Q: The target is small ribosomal subunit protein bS6 from Orientia tsutsugamushi: MRLYELVLIVRPELSSTEIDKLTDELTSIISNYEGKLVKHEYWGMRSLAYKINRNQRAHYIMLAISANNNILQKLKNKIKNNLEIIRSRFIKVKEISQTTSPILKNQSLEQTAIDVTS

The starting binder is a 69-residue minibinder: DFFDLFKKHPDVAKKLQYENPMLYDIVIKLMERGEDDDDDDDDEIDKETKEDLKEARKFFEKLLKKFNQ

A model of the two together, with the target as the first chain:
């Protein structure tokens, strides 16, 4: 097992419920093959990078996972077959930080105040 | 070296983070990981990472030119 960050760029039309379903599908694959979801961050709705389509927005999602090559291949196949995922990237990492990613600090302070009711 | 350039210009790095959060995250995680990784488990991931780093460098250099104007 090794540690990875999976960044997903997903179509803007998805609701929070549909994003949760997508996340659960990927998490189920990970857990079914003895991997772990270590951390999950929603990076917000953001403009696409200039090389993709600058005039469109997308959901940015990060899953920090413990996985082996078998799990990675299953995840890649699931992602490839999902028309709602515009782009994905796996990043091999040595450790998964417990601190909130810098991109979320400005948004998470406002969102955290609202999410406390959960 | 790109990582040295990236560290010298945190204002440009912040602009990169805003305009391309995925590339920013890749650069940060590569700096944290270092070059002393063991054998690759998946050459496709490493190939994509190298391509993304090249793209991040190009984008960073374009931003840096704008800041020097």

Where do they meet?

A: Mainly the binder's third and fourth helices cover the target's strands, where hydrophobic Val7, Ile9, Trp43 and Ile91 lie among charged Glu5, Arg89 and Lys92. Every structure and outcome here is a model's prediction, not a laboratory measurement.

Q: What does Gln17Met/Asp41Glu do to the binder?

A: It ranks about level, so the start remains the running best. Met17 settles against target Pro102, Ile103 and Asn106, and Glu41 keeps the salt bridge to target Arg2, but binder Asp46 loses its bridge to target Lys92.

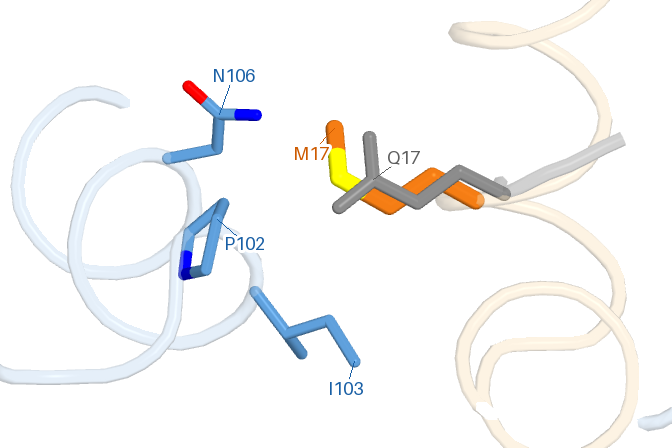
Gln17Met, old side chain gray and new orange, with target Pro102, Ile103 and Asn106 in blue. These views use one predicted model apiece and draw its polar contacts as dashes; the text goes by what most predictions agree on, which may be fewer bonds.

Q: And Asp46Gln/Thr49Ile?

A: This design ranks slightly higher and becomes the running best. Thr49 only grazes target Phe90, whereas Ile49 rests on target Ile91. That hydrophobic contact may outweigh position 46's lost bridge to target Lys92.

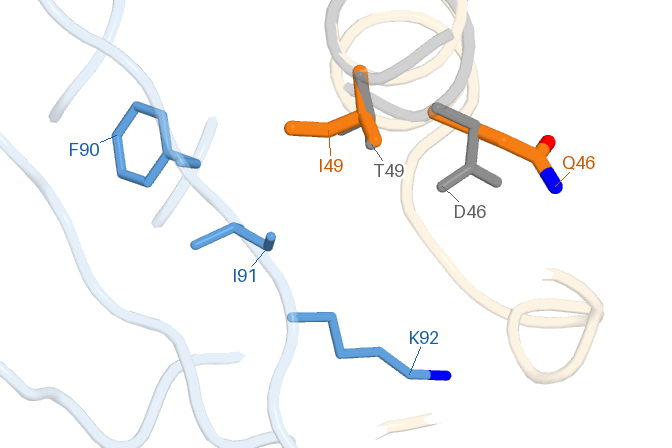
Asp46Gln/Thr49Ile with target Phe90, Ile91 and Lys92.

Q: How does Asp25Gln/Gln46Tyr fare?

A: It is predicted to be slightly helpful and is carried forward. Asp25 holds a negative charge near target Glu5; neutral Gln25 hydrogen-bonds to it instead, plausibly relieving repulsion. Position 46 has no lasting contact either way.

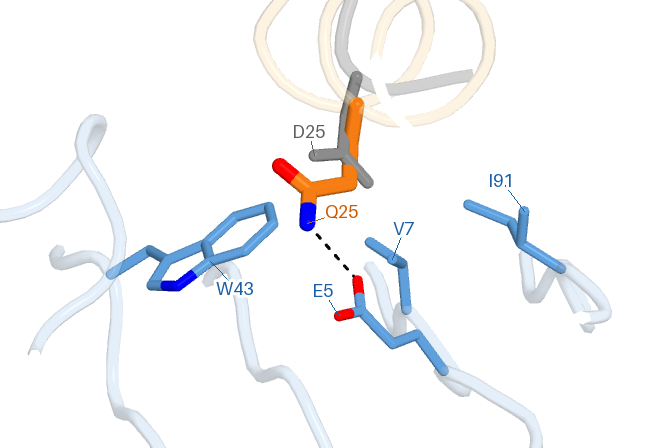
Asp25Gln with target Glu5, Trp43 and Ile91.

Q: What about Gln17Met/Asp36Glu?

A: The pair ranks slightly higher and is kept. Methionine lies against target Pro102, Ile103 and Asn106, which glutamine only brushes, while position 36 stays unengaged. Better packing may help, although the earlier design containing Met17 shows no gain.

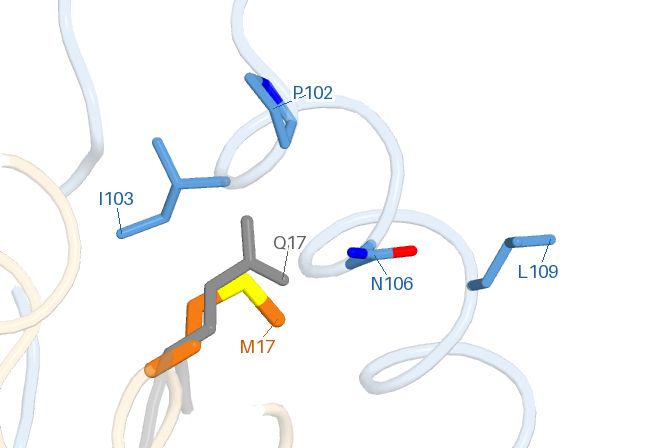
Gln17Met with target Pro102, Ile103, Asn106 and Leu109.

Q: And Leu5Glu/Gln25Met?

A: By the model, this is less likely to bind than the running best. Met25 touches target Trp43 and Pro102 but gives up the hydrogen bond to target Glu5, a possible cause. Binder position 5 makes no stable target contact, though a charge there could disturb the fold.

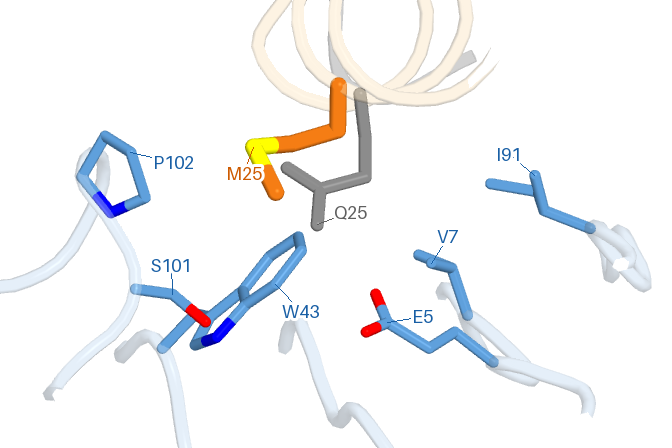
Gln25Met with target Glu5, Trp43 and Pro102.

Q: What comes of Lys14His/Met22Leu/Asp41His?

A: The ranking hardly moves, and the running best stands. Leu22 retains methionine's hydrophobic contacts with target Val7 and Ile9. His14 loses a salt bridge to target Glu110 while His41 gains a hydrogen bond to target Arg2, perhaps an even trade.

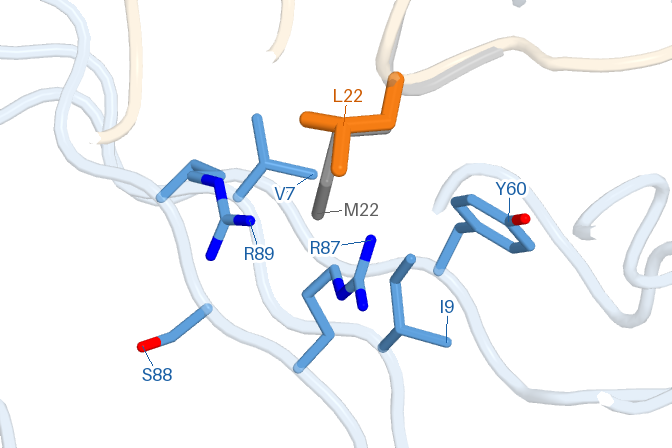
Met22Leu with target Val7, Ile9, Arg87 and Arg89.

Q: How about Asp41Gln/Asp42Ile/Ile49Tyr?

A: It ranks far lower, and the model finds no reliable placement from which to read contacts. Tyrosine may be too bulky where Ile49 meets target Ile91, or the loop may miss its negative charges; the effects cannot be separated.

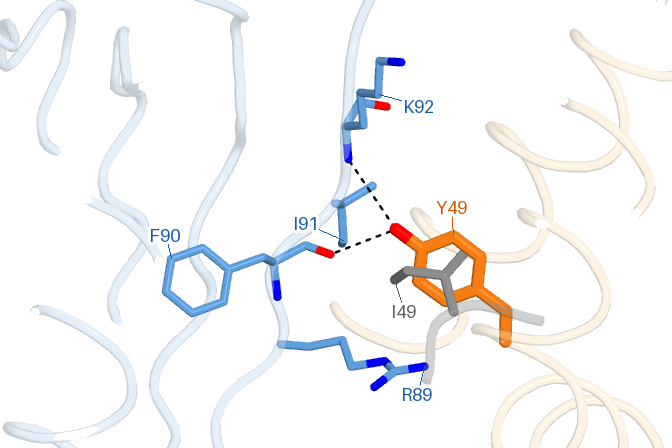
Ile49Tyr with target Arg89, Phe90, Ile91 and Lys92.

Q: And Leu23Ile/Gln25Tyr?

A: These are predicted to be harmless but are not adopted. Like glutamine, Tyr25 hydrogen-bonds to target Glu5 and touches target Trp43 and Ile91, suggesting room for a larger hydrogen-bond donor. Position 23 stays off the interface.

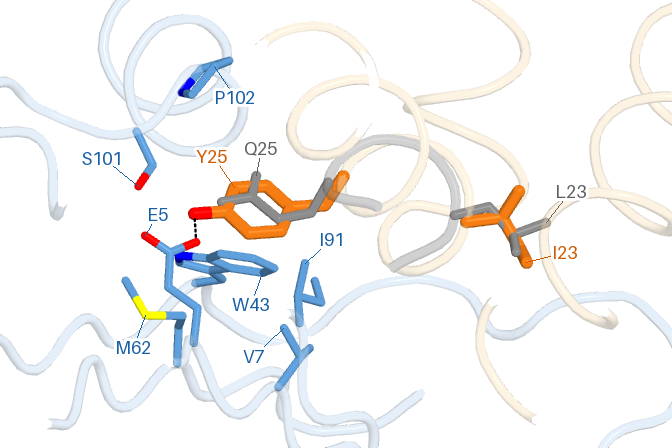
Leu23Ile/Gln25Tyr with target Glu5, Val7, Trp43 and Ile91.

Q: What does Tyr24Met/Asp37Trp do?

A: It roughly ties with the running best, which stays. Trp37 leans on target Lys92 in place of a backbone hydrogen bond, and Met24 loses only a faint touch on target Pro102.

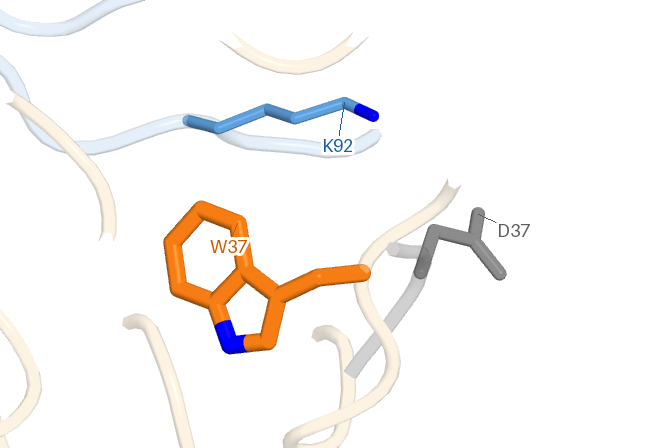
Asp37Trp with target Lys92.

Q: And Pro21Ile/Lys29Gln/Asp52Gln?

A: The model finds this far less likely to bind and gives no trustworthy arrangement. The replacements remove the proline seated on target Trp43, Tyr60 and Ile103, along with the charges pairing with target Glu5 and Arg89. Any of these losses could be responsible.

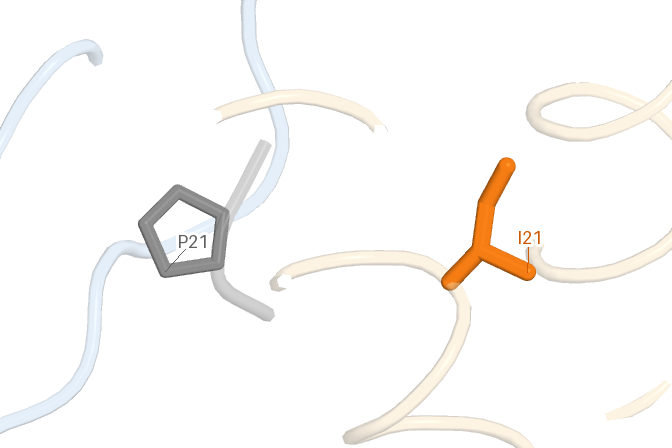
Pro21Ile, with the old binder laid onto the new pose.

Q: How does Tyr18His/Arg33Tyr compare?

A: It ranks lower. Arg33 hydrogen-bonds to the target's backbone at Lys92, whereas Tyr33 bonds at Glu95, and His18 loses tyrosine's light contacts. The shifted backbone bond may hurt, but neither replacement appears alone.

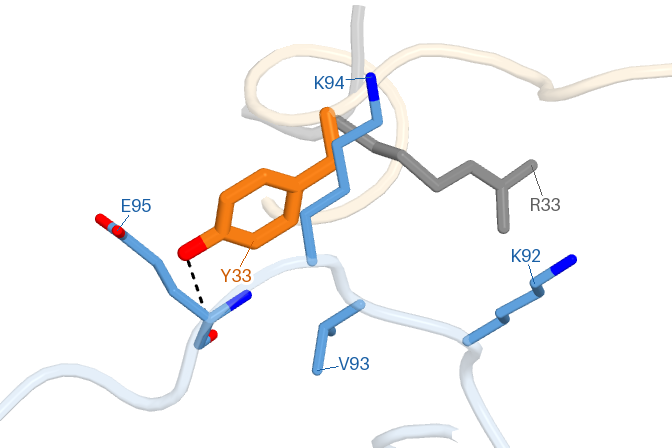
Arg33Tyr with target Lys92, Val93, Lys94 and Glu95.

Q: What about Lys14Glu/Tyr24Phe/Asp41Glu?

A: This ranks higher and becomes the running best. Phe24 sits against target Pro102, which tyrosine only skims, and binder Ile28 joins it. Glu14 forfeits the bridge to target Glu110, and Glu41 just reaches target Tyr4 and Lys92. Nonpolar packing around the proline is a plausible reason, though the credit belongs to the set.

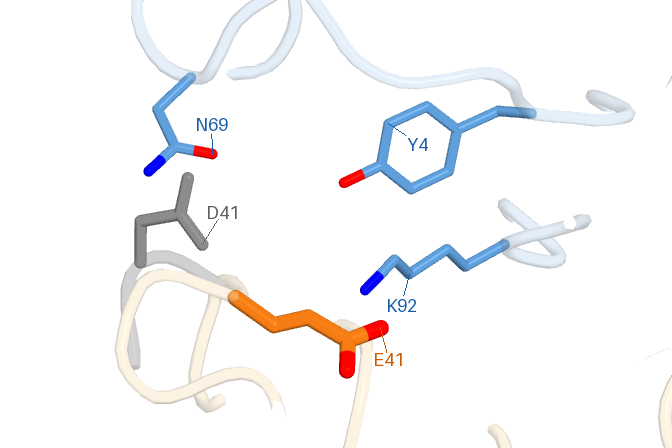
Asp41Glu with target Tyr4, Asn69 and Lys92.

Q: And Glu19Gln/Lys58Arg?

A: The predicted effect is neutral, so neither is kept. Position 19 still only grazes target Ser47 and Ala49, and Arg58 approaches the like-charged target Lys51 without an evident net cost.

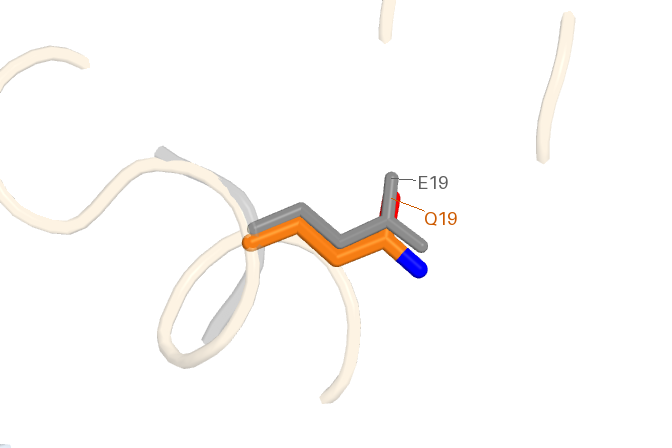
Glu19Gln on the binder.

Q: What does Asn20Gln/Phe59Ile change?

A: It ranks about the same, leaving the running best in place. Either amide at position 20 rests on target Ala49, and neither residue at 59 holds a target contact.

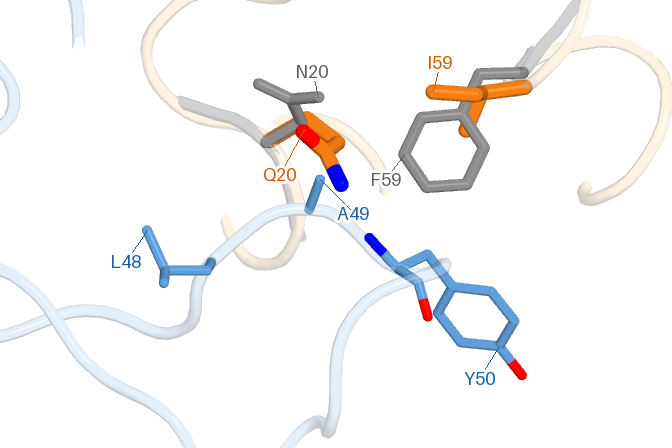
Asn20Gln/Phe59Ile with target Leu48, Ala49 and Tyr50.

Q: And Glu14Asn/Met22Tyr?

A: This is predicted to be very harmful. Tyr22 still meets target Val7 and Ile9 and adds a hydrogen bond to target Arg89, while Asn14 gains one to target Glu110. These contacts do not explain the drop. Since leucine seems tolerated at 22, a rigid ring with a polar tip may suit this hydrophobic patch poorly.

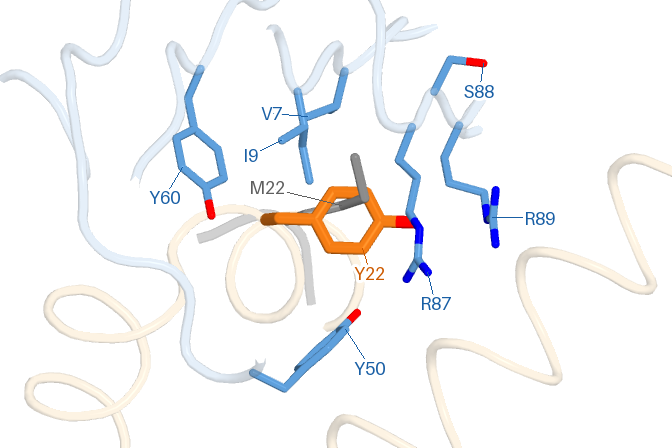
Met22Tyr with target Val7, Ile9, Tyr60 and Arg89.

Q: Which design is best overall?

A: The one carrying Lys14Glu/Gln17Met/Tyr24Phe/Asp25Gln/Asp36Glu/Asp41Glu/Asp46Tyr/Thr49Ile, which ranks far higher than the start and has a confidently predicted interface: DFFDLFKKHPDVAEKLMYENPMLFQIVIKLMERGEEDDDDEDDEIYKEIKEDLKEARKFFEKLLKKFNQ

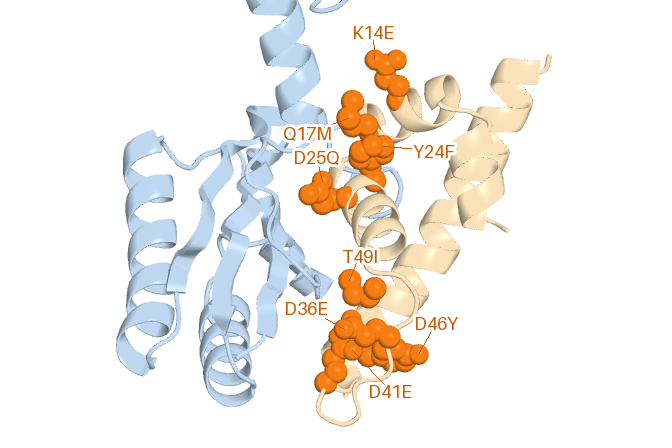
The final complex, target pale blue and binder pale orange, with side chains that differ from the start as orange spheres.

Q: What does this target want from a binder?

A: The predictions favor a nonpolar center: binder Pro21 on target Trp43 and Tyr60, methionine or leucine at 22 on target Val7 and Ile9, and binder Ile26 and Ile49 on target Ile91. Nearby, binder Met17, Phe24 and Ile28 gather around target Pro102.

They also favor matching polar partners: a neutral hydrogen-bond donor at 25 and lysine at 29 for target Glu5, binder Arg33 for the backbone of target Lys92, and binder Asp52 for target Arg89. Acidic binder residues from 36 to 44 meet target Arg2, Lys76 and Lys92.

They argue against aspartate or methionine at 25, tyrosine at 22, 33 or 49, and removing Pro21, Lys29 and Asp52 together. Each warning comes from combined replacements, so blame on any one position remains an inference.